# Fitting a nanobody to the helical face of a NifU-like protein

The chemical problem at this site was to cover hydrophobic side chains that lay among charged and polar ones. Leucine, isoleucine, valine and methionine shared a mostly helical surface with arginine, histidine, glutamine and glutamate, so a binder had to bury the first group without leaving the second short of partners.

The target was the NIF system FeS cluster assembly NifU N-terminal domain-containing protein from Pediococcus stilesii, and the binder was a 124-residue nanobody. No binder here was made or tested; all structures and outcomes were computed.

Target sequence: MLESYTHQVELRNVECGDSFQVFALVEERQIKKISFVGEGCIISKASASMMIDSIHGTKIENIQKQVENFQNMILNKPFDENSLGDLVAFKSLNQFPTRVRCGMLPWHALIQILEEINE

Starting nanobody: QVQLVESGGGLVQAGGSLRLSCAASRRKFFFEQMAWFRQAPGKEREFVAKIDVLSGSTTYGDSVKGRFTISRDNAEYLVYLQMDSLKPEDTAVYYCAADYVRSDGYSEGDFKYWGQGTQVTVSS

The two are predicted to dock like this:
Amino acid sequence: MLESYTHQVELRNVECGDSFQVFALVEERQIKKISFVGEGCIISKASASMMIDSIHGTKIENIQKQVENFQNMILNKPFDENSLGDLVAFKSLNQFPTRVRCGMLPWHALIQILEEINE
Amino acid sequence: QVQLVESGGGLVQAGGSLRLSCAASRRKFFFEQMAWFRQAPGKEREFVAKIDVLSGSTTYGDSVKGRFTISRDNAEYLVYLQMDSLKPEDTAVYYCAADYVRSDGYSEGDFKYWGQGTQVTVSS
């Protein structure tokens, strides 16, 4: 848990039992730090870790594009495979709604933080 | 901030039909659950219908079962409420609601995002 944060989101996935608090430090329209606290399954923890690595050091506009890209992959829409990199490993979840929710949970938290930052 | 926009409301005679739609005003992010609520004058907002976007599972309030159908167009990020066999008691402002994360409930608190509402009036 961050000692100093500007944004907090609480999320719960009832089907896999995940319960997270997400804390983000946002400065100058950039996410400087982000952390997850709580309980989660292996899928949601892996997704959160890889999501953070994917967006680290990027501007909000690029983070928004990456969120759309990941979402498109999960929904079987056209997506940029090179931009996602190792995240492409999550594509197989799209056959299992419960696993999709676990994989998407950290991304939904990021989306809510982005909504709160937005203009 | 995401804003939901309802359309399709209006005046209809009892026994008639209407189809409401709801769209997000910005961003193409999908919601895991979407719902319709309604509020008649002087009454509290009540649950009408909910759809689980990923599974397609639906839940309906008792007063509308068999007459209303909630559905979604995932390609266009739209949700619909088909209302058949309308009764004067269905007169209300209808609100679209959504949340990025699915929950088991169908209370107002289960949904973070709301529209401004569209009026449906059913004349006898």
């Amino acid at each position: 848990m961050l000692e100093s944060y500007t944004h907090q989101v609480e999320l719960r996935n009832v089907e896999c039992g995940d319960s997270f608090q997400v804390f983000a430090l946002v400065e100058e329209r950039q996410i400087k730090k982000i952390s997850f606290v709580g309980e989660g399954c292996i899928i949601s923890k892996a997704s959160a870790s890889m999501m953070i690595d994917s967006i680290h050091g990027t501007k909000i506009e690029n983070i928004q594009k990456q969120v759309e890209n990941f979402q498109n992959m999960i929904l079987n829409k056209p997506f940029d495979e090179n931009s996602l990199g190792d995240l492409v490993a999550f594509k197989s979840l799209n056959q299992f709604p419960t696993r999709v929710r676990c994989g998407m949970l950290p991304w939904h938290a990021l989306i809510q933080i982005l909504e709160e930052i937005n203009e | 901030q995401v804003q939901l926009v309802e359309s399709g409301g209006g005046l209809v005679q009892a026994g008639g039909s209407l189809r409401l739609s709801c769209a997000a005003s910005r961003r193409k992010f999908f919601f895991e659950q979407m719902a319709w609520f309604r509020q008649a004058p002087g009454k509290e907002r009540e649950f009408v219908a909910k759809i689980d976007v990923l599974s397609g599972s639906t839940t309906y309030g008792d007063s509308v079962k068999g007459r209303f159908t909630i559905s979604r167009d995932n390609a266009e990020y739209l949700v619909y409420l088909q209302m058949d066999s309308l009764k004067p008691e269905d007169t209300a402002v209808y609100y679209c609601a959504a949340d990025y994360v699915r929950s088991d409930g169908y209370s107002e608190g289960d949904f973070k995002y709301w529209g401004q509402g569209t009026q449906v009036t059913v004349s006898s």

Numbering runs sequentially along each chain and follows no antibody scheme. Every edit was made to the binder, on the best design so far, and judged against that design.

## CDR1 and CDR3 around target R101 and H108

The first design combined F29→Y in CDR1 with R102→L in CDR3, and the predicted consequence for binding was a gain. Tyrosine lay against target V67, E68 and I111, just as phenylalanine had. The binder's R102 had formed a salt bridge with target E15 but also sat near the like charge of target R101, whereas leucine only grazed that area. Relief of repulsion may have helped, though this design could not separate the two edits. Both were carried forward.

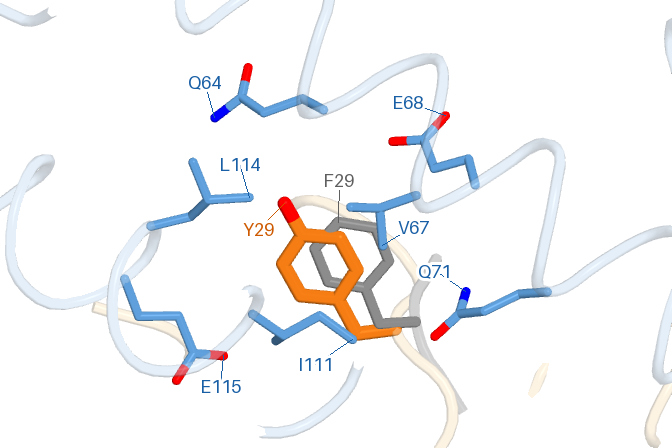
F29→Y near target V67, E68, I111 and E115, with the old side chain gray, the new one orange and target residues blue. Throughout, dashed lines are the polar contacts of just the one model drawn; the description keeps to bonds found in a majority of the models.

After Y100→L in CDR3, the binder was expected to gain affinity over the best design so far. Leucine kept the backbone hydrogen bond to target H108 and the packing on H108 and I111, but gave up tyrosine's contacts with Q112 and E115, including a hydrogen bond to the latter. The binder's Y29 now made a hydrogen bond to E115, although it lost target V67 and the binder's F30 lost H108. The smaller side chain may have left room for Y29 to reach the glutamate. This edit was kept.

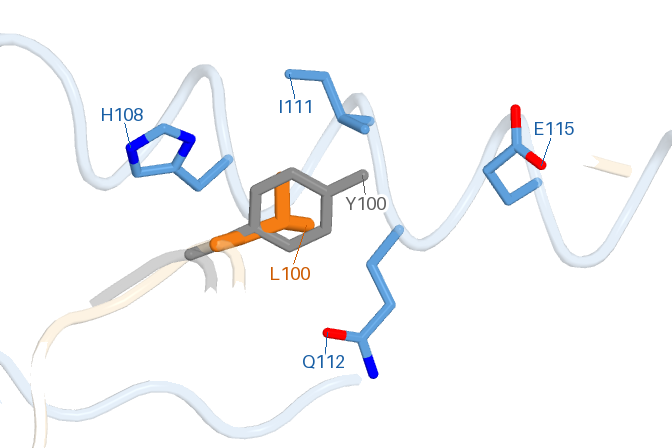
Y100→L beside target H108, I111, Q112 and E115.

Next came E32→Y in CDR1, and the computed verdict was a large loss. Glutamate had formed a salt bridge with target R101 and a hydrogen bond with H108. A bulky, neutral ring could not replace that charge pairing, which was a plausible cause, but no reliable bound structure emerged to inspect. E32 stayed.

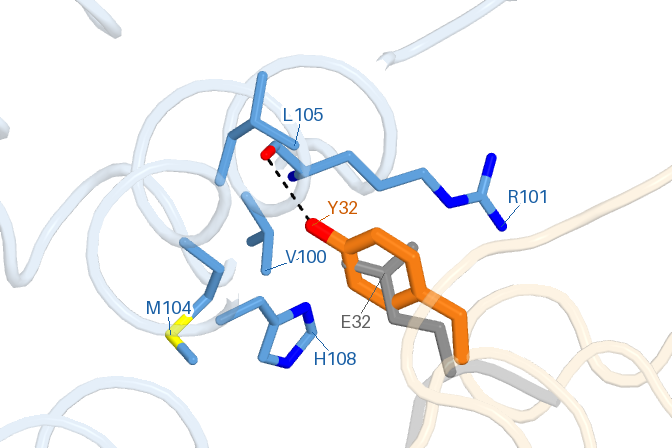
E32→Y among target R101, M104, L105 and H108.

For V101→I in CDR3, the modelled effect on complex formation was a loss. Isoleucine retained valine's contacts with target L11 and H108 and added L105. Elsewhere, the binder's L102 came off target V14 and its K112 came off target Q112. The extra carbon may have nudged CDR3 out of place, and valine was retained.

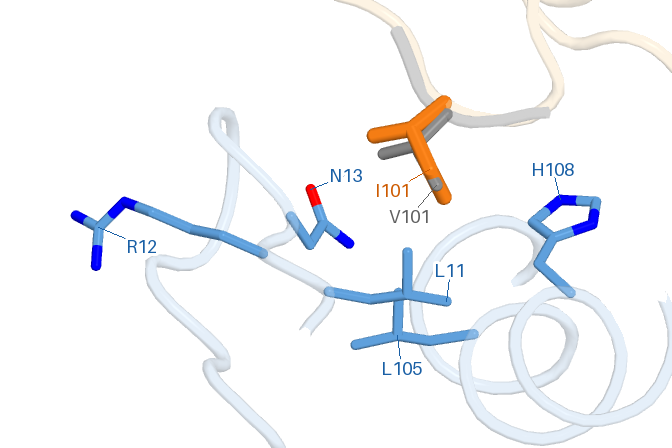
V101→I beside target L11, L105 and H108.

With L102→N, predicted affinity was about level with the best design so far. Leucine had rested on target V14, while asparagine only brushed V14, E15 and R101. This suggested that hydrophobic contact at this edge was worth little. Leucine remained.

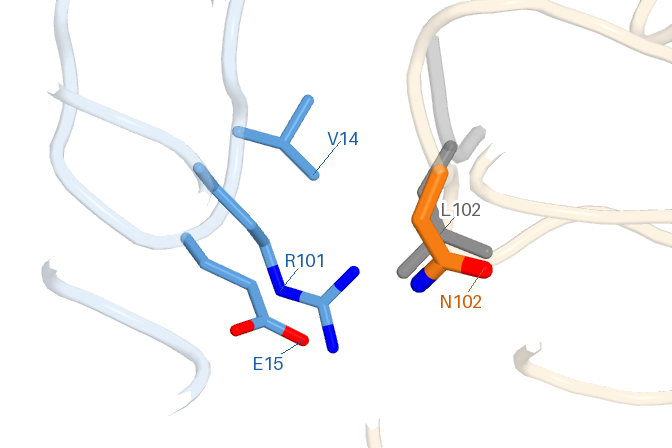
L102→N near target V14, E15 and R101.

## CDR1 between target Q71 and E115

The next design carried F30→I, and the predicted verdict was a gain. Isoleucine preserved the backbone hydrogen bond to target Q71 and the packing on Q71, L75 and M104, and it also reached I74. The binder's Y29 regained target V67, while a few peripheral contacts dropped away. A compact, branched side chain apparently fitted this hydrophobic patch better than a flat ring, and the edit was carried forward.

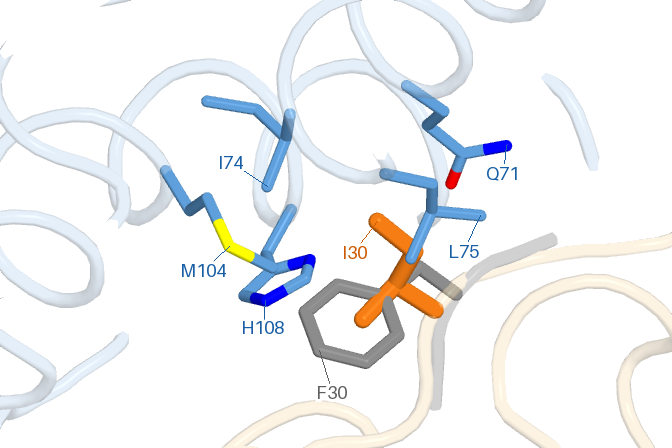
F30→I against target Q71, I74, L75 and M104.

For Y29→N, the computed consequence was a large loss of binding. Tyrosine had spanned target V67, I111 and E115 and hydrogen bonded to E115. Asparagine made only glancing contact, probably because it was too short and polar to cover that surface. The binder's framework residue V2 also lost its packing and backbone hydrogen bond to E115, which the binder's Y113 engaged instead. The edit was dropped.

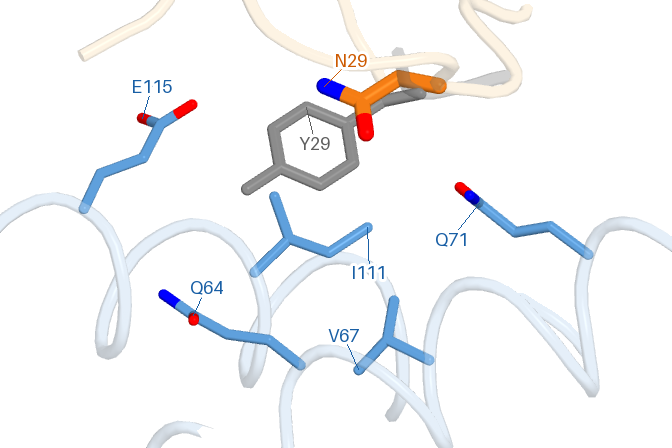
Y29→N near target V67, Q71, I111 and E115.

After Y29→S + S103→R, the binder was predicted to fall far below the best design so far in affinity. Serine lost all of tyrosine's contacts and merely skimmed target Q71. The binder's V2 again left target E115, although its R27 formed a salt bridge there. In CDR3, position 103 hardly met target V14 with either side chain. The contacts pointed toward position 29, but the edits were not tried separately, and neither was kept.

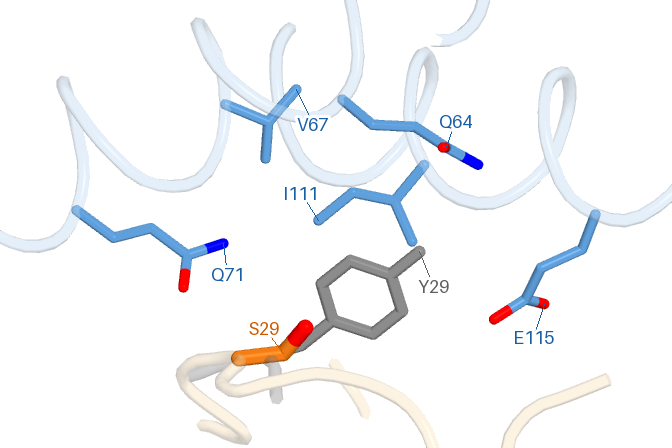
Y29→S near target V67, Q71, I111 and E115.

Then came K28→S, with a large loss as the modelled verdict. Lysine had bonded to target Q71 through its backbone, which serine could in principle have done too. Yet that bond disappeared, along with the contacts of the binder's V2 with target E115 and of its Y29 with target V67. Lysine may have helped set the shape of CDR1, and it stayed.

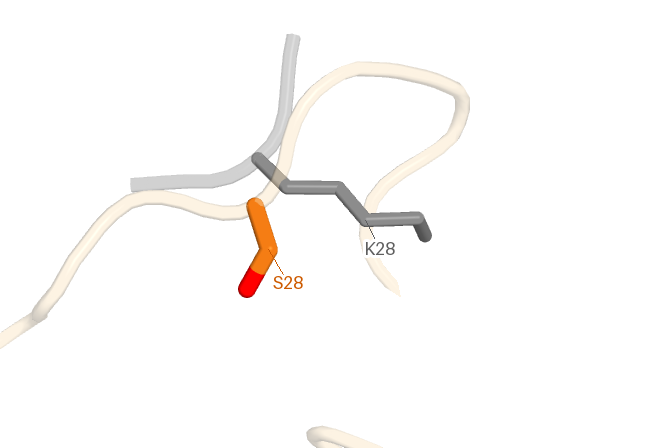
K28→S, with no target residue close enough to be drawn.

Y29→Q had a large loss as its predicted effect on complex formation. Glutamine touched target I111 and found a hydrogen bond to Q71, but gave up V67 and E115. The binder's V2 lost E115 too. A hydrogen bond to a different partner seemed a poor substitute for tyrosine's contacts, so the edit was discarded.

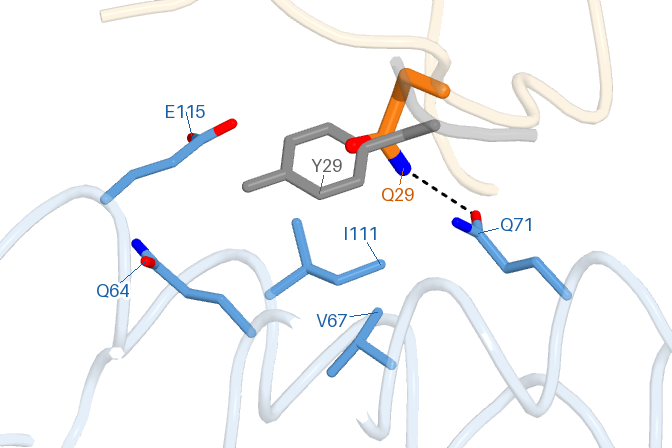
Y29→Q beside target V67, Q71, I111 and E115.

With Y29→E + L100→I, the binder was expected to bind far more weakly than the best design so far. No dependable pose was found. Glutamate would have brought a negative charge near target E115, and isoleucine would have changed the shape presented to target H108 and I111. Either could have contributed, and both were dropped.

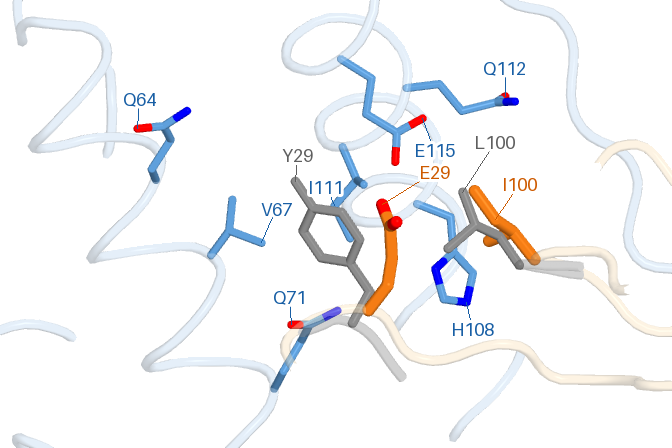
Y29→E + L100→I near target V67, H108, I111 and E115.

The next design was the reversion Y29→F, and the computed verdict was a large loss. The ring still lay on target I111 and E115, but the hydrogen bond to E115 and the V67 contact were gone. The binder's I30 also slipped off target I74 and M104. Since only a hydroxyl had been removed, its bond to E115 probably helped seat the whole loop, at least once the binder's Y100 no longer supplied one. Tyrosine stayed.

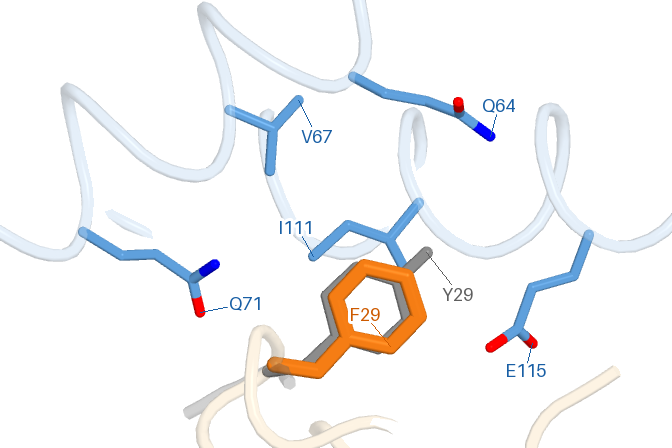
Y29→F beside target V67, I111 and E115.

## CDR2 and the neighboring loops

For V53→T in CDR2, the predicted consequence for binding was a gain. Neither residue made lasting contact with the target, and the only new contact was between the binder's E32 and target M104. Swapping a methyl for a hydroxyl may have adjusted the nearby loops, but the contacts did not really explain the result. The edit was carried forward.

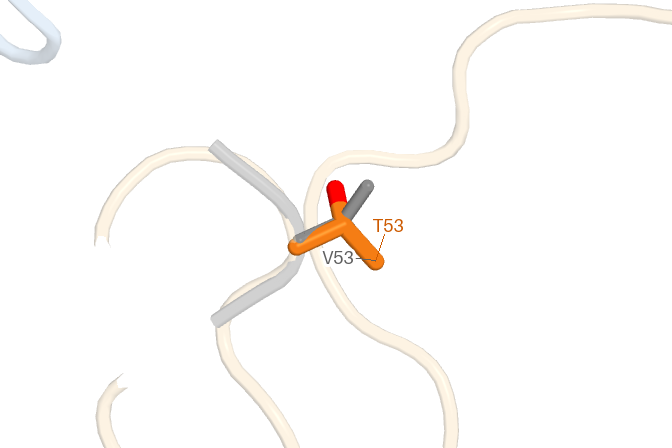
V53→T, with no target residue near enough to be shown.

After Y29→L, modelled affinity fell below that of the best design so far. Leucine held on to target I111 but lost V67 and E115, and the binder's V2 also left E115. Hydrophobic bulk alone seemed insufficient without tyrosine's reach and hydroxyl. The edit was not kept.

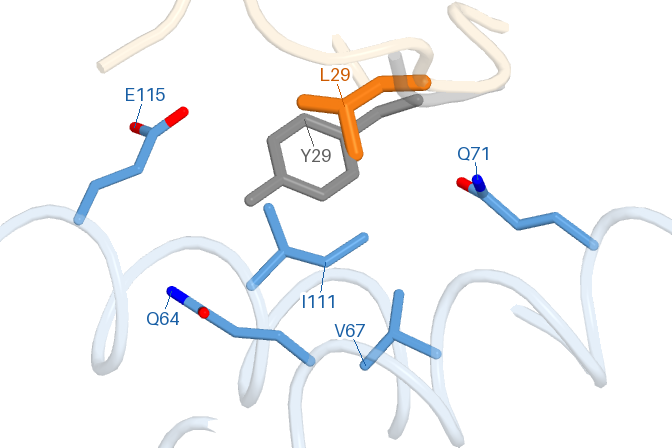
Y29→L beside target V67, I111 and E115.

Next was R27→S in CDR1, and the predicted verdict was a loss. Arginine had leaned on target Q64, whereas serine found no steady partner. The binder's V2 lost target E115 and its Y29 lost target V67, suggesting that the long side chain helped position this end of the interface. R27 remained.

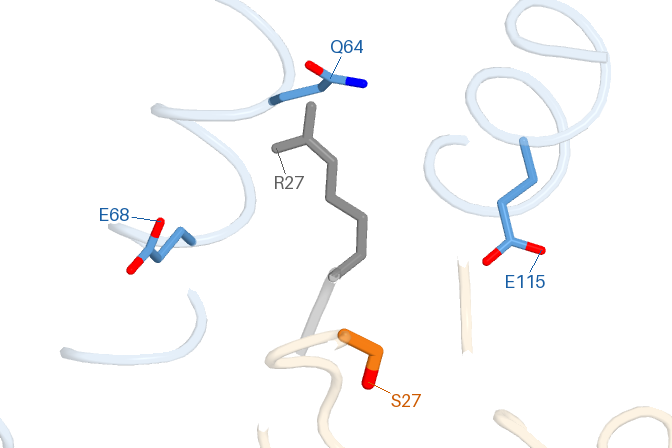
R27→S near target Q64, E68 and E115.

Y29→T had a loss as its computed effect on complex formation. Threonine carried a hydroxyl, but on a side chain apparently too short to reach target E115, and it only grazed Q71 and I111. The binder's E32 and V101 also stopped packing on target H108. Tyrosine was retained.

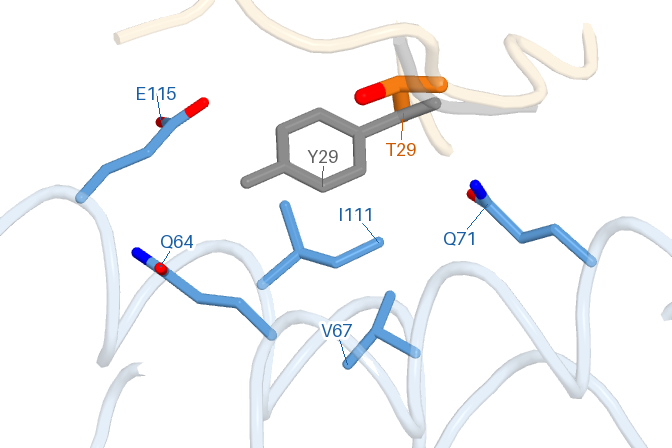
Y29→T near target Q71, I111 and E115.

With D104→Y in CDR3, expected affinity roughly matched the best design so far. Tyrosine settled against target V14, which aspartate had scarcely reached. As at binder position 102, covering V14 seemed to offer little, and the edit was not adopted.

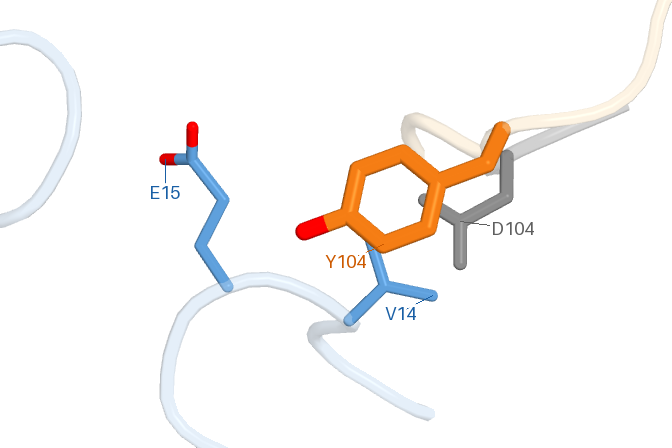
D104→Y beside target V14 and E15.

Then came K28→R + E32→L, for which the modelled verdict was a large loss. No trustworthy pose emerged. Arginine preserved the charge at position 28, but leucine could make neither glutamate's salt bridge to target R101 nor its hydrogen bond to H108. That echoed E32→Y, although a contribution from K28→R could not be excluded. Neither edit was kept.

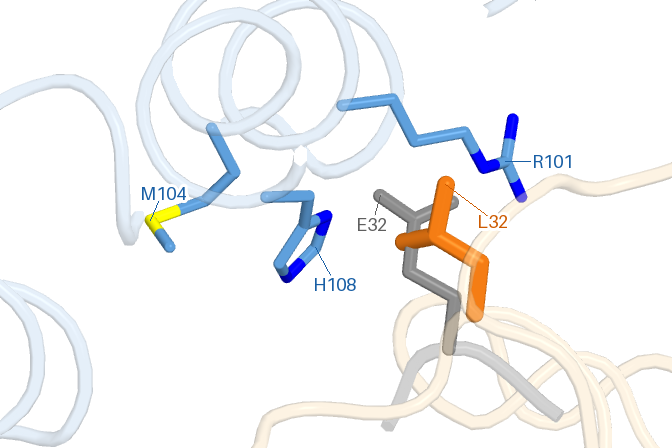
E32→L beside target R101, M104 and H108.

## The assembled interface

The best design overall carried F29→Y + F30→I + V53→T + Y100→L + R102→L. It was predicted to bind far better than the starting nanobody, and its interface was modelled with confidence.

Final nanobody: QVQLVESGGGLVQAGGSLRLSCAASRRKYIFEQMAWFRQAPGKEREFVAKIDTLSGSTTYGDSVKGRFTISRDNAEYLVYLQMDSLKPEDTAVYYCAADLVLSDGYSEGDFKYWGQGTQVTVSS

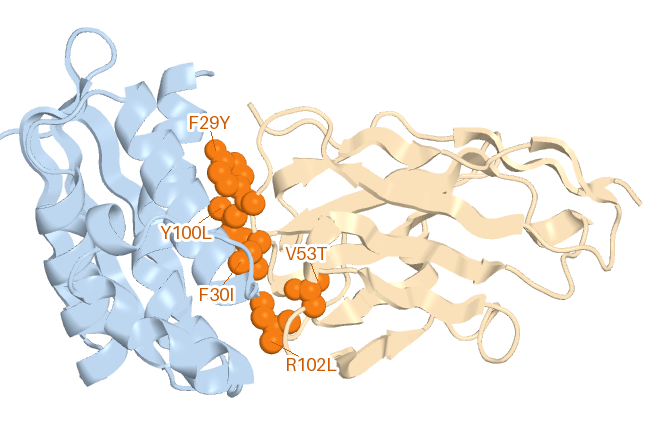
The whole final complex, with the target pale blue, the binder pale orange and the side chains that differ from the start as orange spheres.

The predictions favored a binder anchored through CDR1. Position 29 called for tyrosine, which covered target V67 and I111 while hydrogen bonding to E115; no replacement did all of that. Position 30 favored isoleucine over phenylalanine against target I74, L75 and M104, and position 32 favored glutamate for target R101 and H108. The long, basic R27 and K28 were better left in place than shortened to serine.

In CDR3, the predictions favored modest aliphatic side chains, with leucine at 100 against target H108 and I111, and valine at 101 against target L11 and H108. Neutral residues served at 102, while extra packing on target V14 brought no clear benefit. In CDR2, threonine was preferred at 53 despite having no steady target contact. The changes to avoid were removing the hydroxyl or ring at 29, replacing the acid at 32 with a hydrophobic side chain, and adding bulk at 100 or 101.